The target is a bacterial OmpA family protein.

Target sequence: MRDSDGDKILDPDDKCVDKPENRNGFEDTDGCPDELPAAVTRFTGVIKGIYFDLGKATIKPTSKKTMDGTVKVLKDFPDLRVEIVGHTDNTGSREVNVDLSRRRAESVRDYLVGAGISPERLQTRGAGPDEPIADNTTSKGRAINRRIEYKLLTE

Starting minibinder sequence: GPRKKLLERLKKLFKKLVGEIDEEMIKKIEIIAENAPTADDAEDVIESLSQVKEANELFDYVKKKNKKITSSELEKMLKDIFEEYIKEKQ

Computed backbone of the complex, before any changes:
Amino acid sequence: MRDSDGDKILDPDDKCVDKPENRNGFEDTDGCPDELPAAVTRFTGVIKGIYFDLGKATIKPTSKKTMDGTVKVLKDFPDLRVEIVGHTDNTGSREVNVDLSRRRAESVRDYLVGAGISPERLQTRGAGPDEPIADNTTSKGRAINRRIEYKLLTE
Amino acid sequence: GPRKKLLERLKKLFKKLVGEIDEEMIKKIEIIAENAPTADDAEDVIESLSQVKEANELFDYVKKKNKKITSSELEKMLKDIFEEYIKEKQ
């Protein structure tokens, strides 16, 4: 009939609206404008593939692929600002862990700056053992907690 | 038992790498053996030990005294020892 065809589709400016999709489905799946690109979504959060020398903040050469991937995303999306957070499991003292995780986050930052990323886009933090996401009593949980995270800065 | 063998293998390794181990080094090696998580994964043990002050002091000392050893070589040697320890506990 009338309404159903013309208007919902002809109102593209407006759509994507609050309207929950009760209607028959010609709500596009909304490529709503507030979706982050997939490359950015995969870039943020826990980053796999950054390796450090034993007890040090020196980044192992085997991390190059991951680090180059980070550089590419930051160059492809020049408005991104990122906090780099280092994390440990709970072995050893908190003081050592906060210092080690901070230095590791700083090494990641220094790599990115050396690759041409503006330092104003990067913040660093060493969380040490204070922000676990897995069970520190198991080897698998400790491995998950020993991580680098990229968090998007929204300001 | 297995912990005693772990301690002896660690002492032997560090003596091989730096020539002589004094009582202060022996205490640090004992702390490494005591702070090794009861894990089934040698990689986990090594990564967790990098967070232990006395372990790091000993690793730094070894690299100072033995300029030819790389961090990766030291990690491999330690991992092999902990793999034996884990097998012996099972």

All structures and outcomes below come from computation, not from experiment.

## Mutant 1

Adding Asn35→Trp + Asp44→His + Gln51→Leu to the binder is predicted to make binding far weaker. No reliable complex emerges, so only the old contacts offer clues. In helix 3, Asp44 forms salt bridges with target Arg142 and Arg146, while Gln51 hydrogen-bonds to target Asp89 and Thr91. Histidine lacks the negative charge and leucine the polar amide, which may explain the loss, though the bulky tryptophan could contribute.

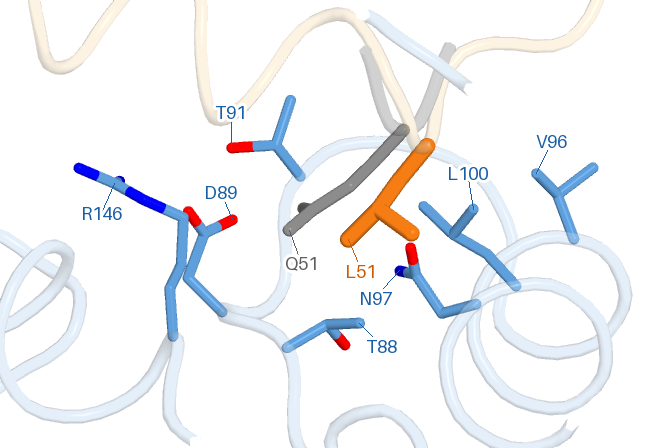
Gln51→Leu, laid onto the earlier pose near target Thr88, Asp89, Thr91 and Asn97, with the old side chain gray, the new one orange and target residues blue. Dashes in these pictures mark polar contacts in a single prediction; the text counts only contacts that most of the models share.

## Mutant 2

Bearing Ser50→Gln in helix 3, the binder is expected to bind much less strongly. Serine rests against target Leu54; glutamine also reaches target Gly55 and hydrogen-bonds to target Arg104. Binder Ile46 loses touch with Leu54, but the contacts do not readily explain so large a drop.

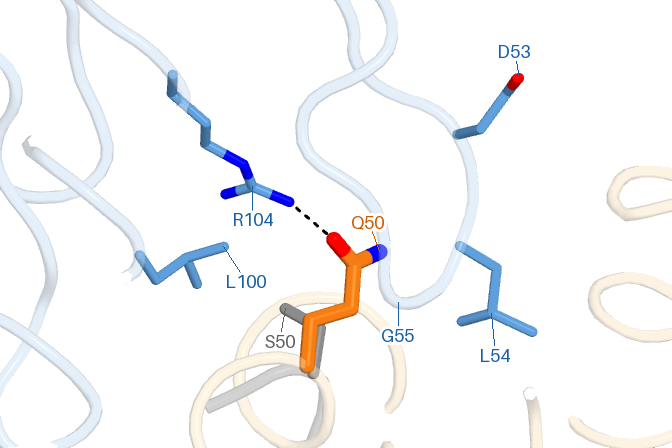
Ser50→Gln beside target Leu54, Gly55 and Arg104.

## Mutant 3

Owing to Ser50→Tyr + Asn56→Tyr, the modelled complex weakens sharply, and its arrangement becomes uncertain. Ser50 lies against target Leu54, and Asn56 in helix 4 grazes target Gly55. Aromatic rings may crowd this target loop, though neither mutation is tested alone. The starting design remains the running best.

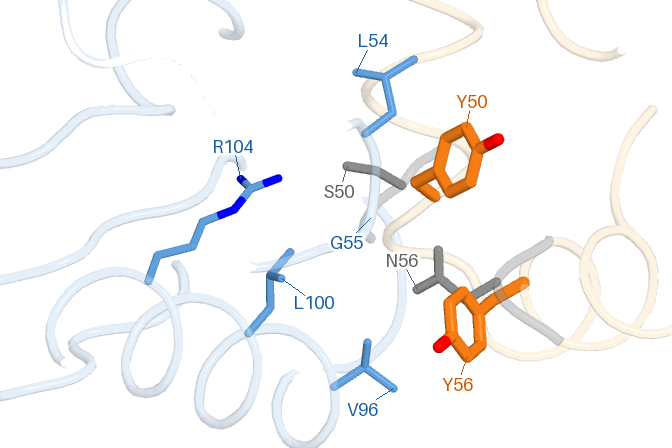
Ser50→Tyr + Asn56→Tyr near target Leu54, Gly55 and Val96.

## Mutant 4

It would seem that Thr38→Lys + Ser71→Asp leaves predicted affinity higher. In helix 2, Thr38 has no lasting contact, whereas Lys38 hydrogen-bonds through its backbone to target Arg142. In helix 5, Ser71 only brushes target Asp53; Asp71 sits against it despite their like charges and forms a salt bridge with target Lys56, which binder Asp60 gives up.

Binder Asp40 and Asp44 also gain hydrogen bonds to target Ser139, while Pro37 and Ile46 of the binder lose their packing. The polar gains appear to outweigh the losses, and both mutations are carried forward.

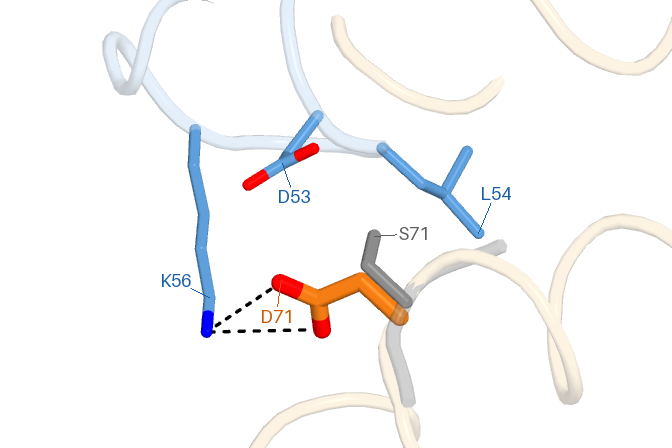
Ser71→Asp beside target Asp53, Leu54 and Lys56.

## Mutant 5

Adding Glu47→Gln + Ser50→Arg should make predicted binding far weaker. In the running best, Glu47 leans on target Arg146 and Ser50 hydrogen-bonds to the backbone of target Gly55. The mutant cannot be placed reliably, but a long, charged arginine may fit poorly where serine approaches the target backbone.

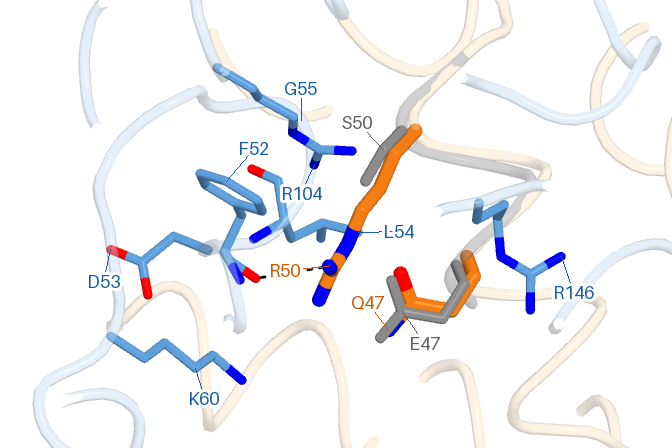
Glu47→Gln + Ser50→Arg with target Leu54, Gly55, Arg104 and Arg146.

## Mutant 6

Bearing Ala39→Pro + Ile46→Pro + Lys53→Ile, the binder is predicted to hold the target much less strongly. The original residues only skim the target, and the mutant has no dependable binding geometry, so contacts explain little. Proline lacks the backbone hydrogen-bond donor that a helix needs, and at position 46 it may distort helix 3.

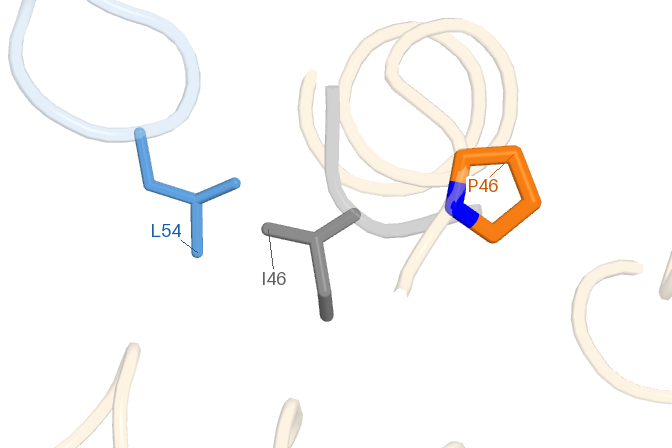
Ile46→Pro, laid onto the earlier pose beside target Leu54.

## Mutant 7

Owing to Lys63→Arg in helix 4, the complex is expected to strengthen. Lysine merely sits near the like charge of target Lys56. Arginine is also positive, but lies against Lys56 and hydrogen-bonds to the backbone of target Leu54, probably helped by its longer reach and broad guanidinium group. Binder Leu74 and Glu75 also settle against Leu54, with Glu75 bonding to its backbone. This mutant becomes the running best.

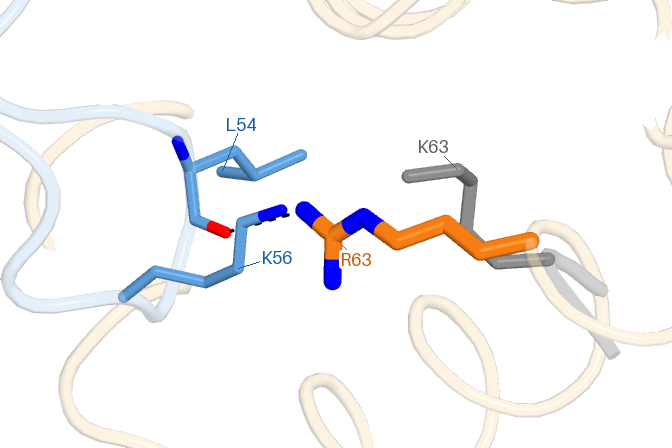
Lys63→Arg beside target Leu54 and Lys56.

## Mutant 8

Phe59→Met + Leu74→Val + Glu75→Ser appears to leave computed affinity lower. Methionine preserves phenylalanine's contact with target Leu54, but the shorter Val74 falls away from it. Ser75 scarcely reaches Leu54 and cannot replace glutamate's salt bridge to target Lys60. Hydrogen bonds to target Ser139 and Arg142 also disappear. Shortening the helix 5 side chains plausibly loosens the fit.

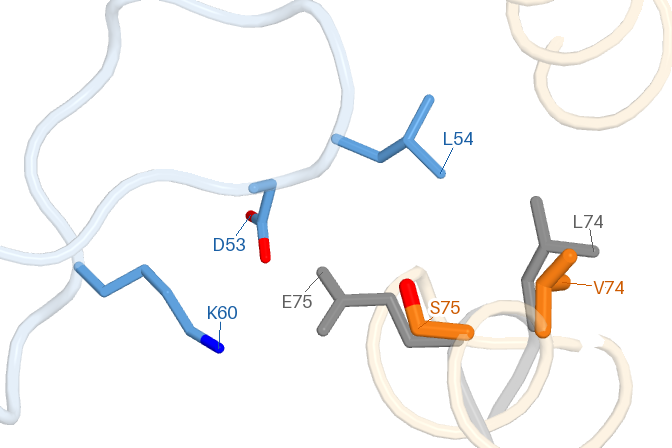
Leu74→Val + Glu75→Ser near target Asp53, Leu54 and Lys60.

## Mutant 9

Adding Asn35→Lys + Lys38→Leu + Arg63→Lys is predicted to weaken binding. Lys35 makes closer contact with target Thr91 than asparagine does, and Leu38 retains the backbone hydrogen bond to target Arg142. However, binder positions 63 and 75 no longer bond to the backbone of target Leu54. The return to Lys63 is the likeliest cause, since it undoes mutant 7.

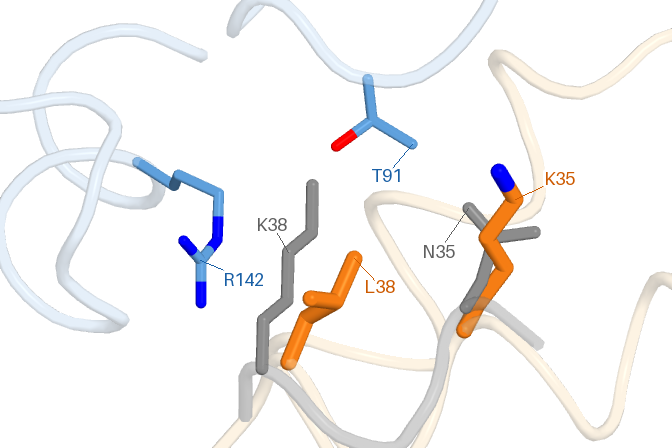
Asn35→Lys + Lys38→Leu near target Thr91 and Arg142.

## Mutant 10

Bearing Ser50→Gln, now alongside Lys38, Arg63 and Asp71, the binder is again expected to bind less strongly. Glutamine keeps serine's bond to target Gly55, presses against that loop and bonds to target Arg104. Meanwhile, binder Asp71 loses its salt bridge to target Lys56, and binder Glu75 its bond to target Leu54. The larger side chain may gain contacts at the expense of others.

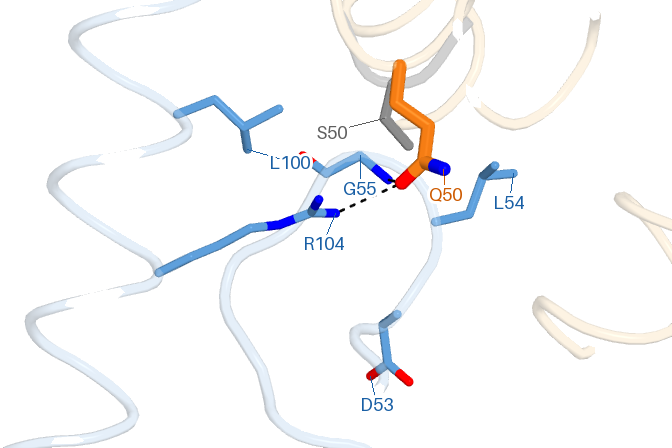
Ser50→Gln with target Asp53, Leu54, Gly55 and Arg104.

## Mutant 11

With Lys38→Met + Gln51→Glu + Leu74→Gly, the modelled complex weakens greatly. Met38 keeps the backbone bond to target Arg142. Glu51, however, brings a negative charge next to target Asp89 and loses glutamine's bond to the backbone of target Thr91. Gly74 gives up contact with target Leu54 and may destabilize helix 5. Either change could be costly.

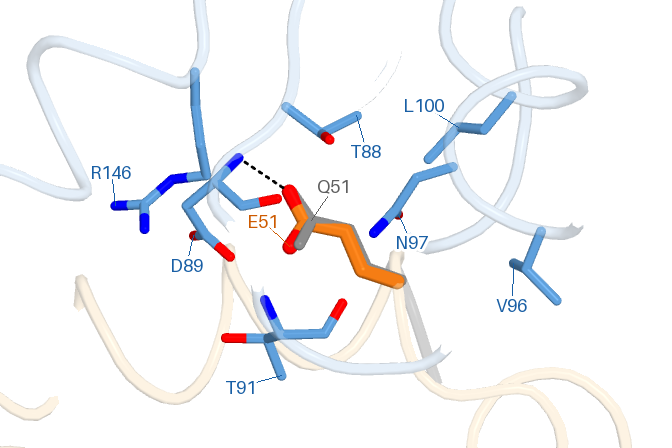
Gln51→Glu among target Thr88, Asp89, Thr91 and Asn97.

## Mutant 12

It would seem that Glu24→Lys + Glu47→Gln + Ser48→Met raises predicted affinity. Position 24 makes no lasting target contact either way, and Gln47 rests on target Arg146 as glutamate does. Met48 trades serine's hydrogen bonds to target Asp89 and Arg146 for packing that spans target Thr91 and Arg142. Binder Asp40 gains packing against target Ser139, while binder Glu75 leaves target Leu54. Methionine's added surface may drive the gain, though it is not isolated here. All three mutations enter the running best.

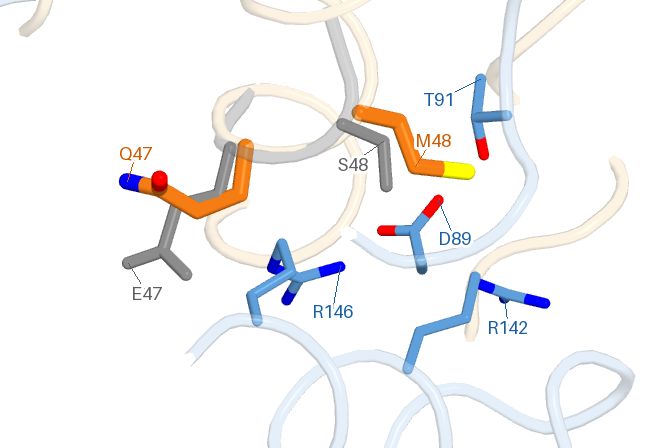
Glu47→Gln + Ser48→Met near target Asp89, Thr91, Arg142 and Arg146.

## Mutant 13

Adding Met48→Tyr + Asn56→Tyr + Asp71→Gly should make computed binding much weaker. Tyr56 gains packing against target Gly55 and Val96, but Tyr48 retains only target Thr91, losing Arg142. Gly71 forfeits the salt bridge to target Lys56, and binder Gln51 and Arg63 lose bonds to the target backbone. The damage is too widespread to assign to one mutation.

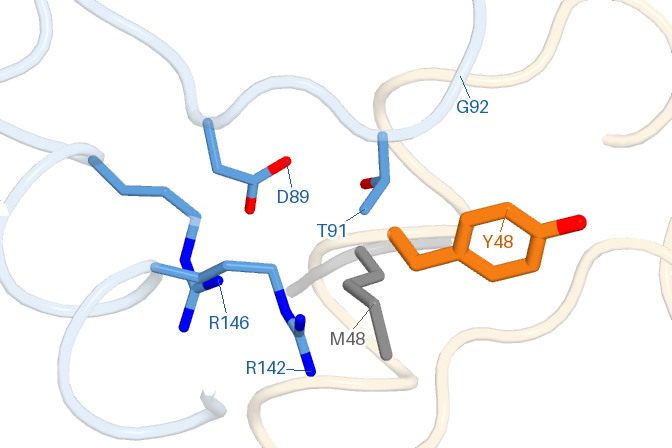
Met48→Tyr near target Thr91, Arg142 and Arg146.

## Mutant 14

Bearing Gln51→Thr + Glu75→Ser, the binder is predicted to bind less strongly. Threonine keeps the bond to target Thr91 and adds one to target Asn97, but loses glutamine's bonds to target Asp89, probably because it is shorter. Ser75 removes the salt bridge to target Lys60, and binder Asp71's bridge to target Lys56 also breaks.

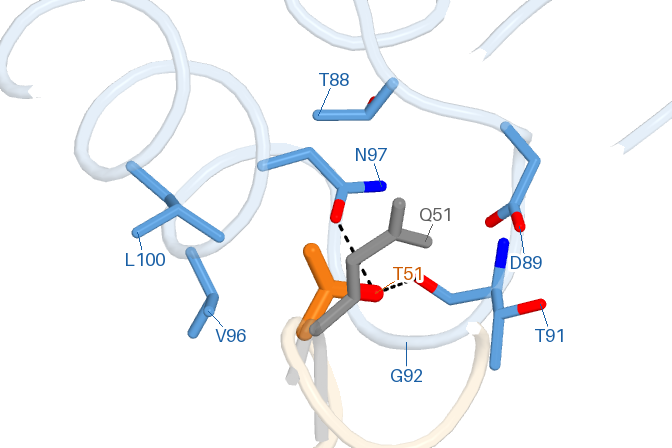
Gln51→Thr among target Thr88, Asp89, Thr91 and Asn97.

## Mutant 15

Owing to Met48→Leu, the complex is expected to weaken markedly. Leucine still touches target Thr91 but misses target Arg142. Binder Asp40 loses its backbone bond to target Ser139, although binder Gln51 gains a bond to Thr91. This single mutation suggests that hydrophobicity is not enough, and that methionine's long, flexible, unbranched shape matters.

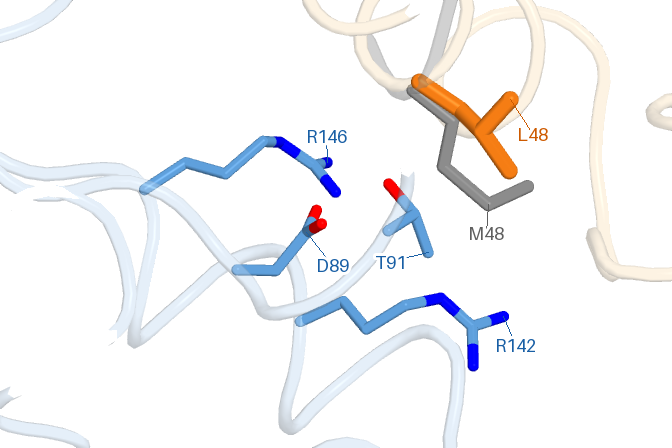
Met48→Leu near target Thr91, Arg142 and Arg146.

## The resulting design

The overall best is mutant 12, which carries Glu24→Lys + Thr38→Lys + Glu47→Gln + Ser48→Met + Lys63→Arg + Ser71→Asp. Its interface is modelled with confidence, and its predicted binding is far better than that of the starting design.

Final sequence: GPRKKLLERLKKLFKKLVGEIDEKMIKKIEIIAENAPKADDAEDVIQMLSQVKEANELFDYVRKKNKKITDSELEKMLKDIFEEYIKEKQ

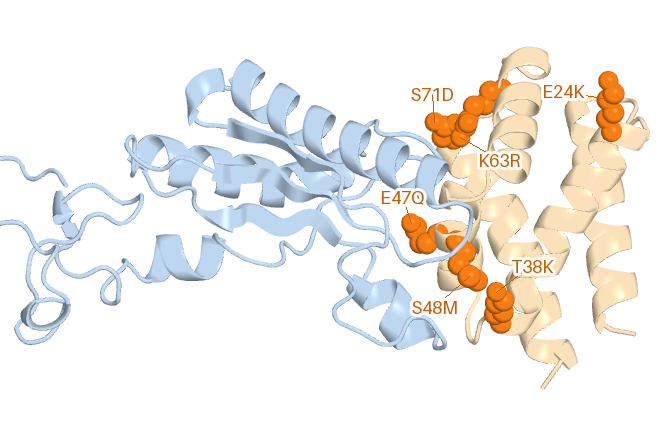
The final complex, with the target pale blue, the binder pale orange and side chains that differ from the start as orange spheres.

## What the predictions favor

On binder helix 3, the predictions favor an acidic Asp44 facing target Arg142 and Arg146, a flexible Met48 spanning target Thr91 and Arg142, and the neutral amide of Gln51 bonding to target Asp89 and Thr91. Position 50 does best as a small serine beside target Gly55.

Helices 4 and 5 engage the target loop around Leu54. Here the favored binder covers that leucine with the large hydrophobic side chains of Phe59 and Leu74 and reaches its backbone with Arg63. Its acidic Asp71 and Glu75 pair with target Lys56 and Lys60, respectively. Binder position 38 bonds through its backbone, a contact that lysine, leucine and methionine all maintain.

The predictions disfavor larger residues at binder position 50, leucine or tyrosine in place of Met48, replacing Asp44 or Gln51, proline within helix 3, and shortening residues 71, 74 or 75. Single mutations support the preferences at 48, 50 and 63; the rest are inferred from contacts and combined mutations.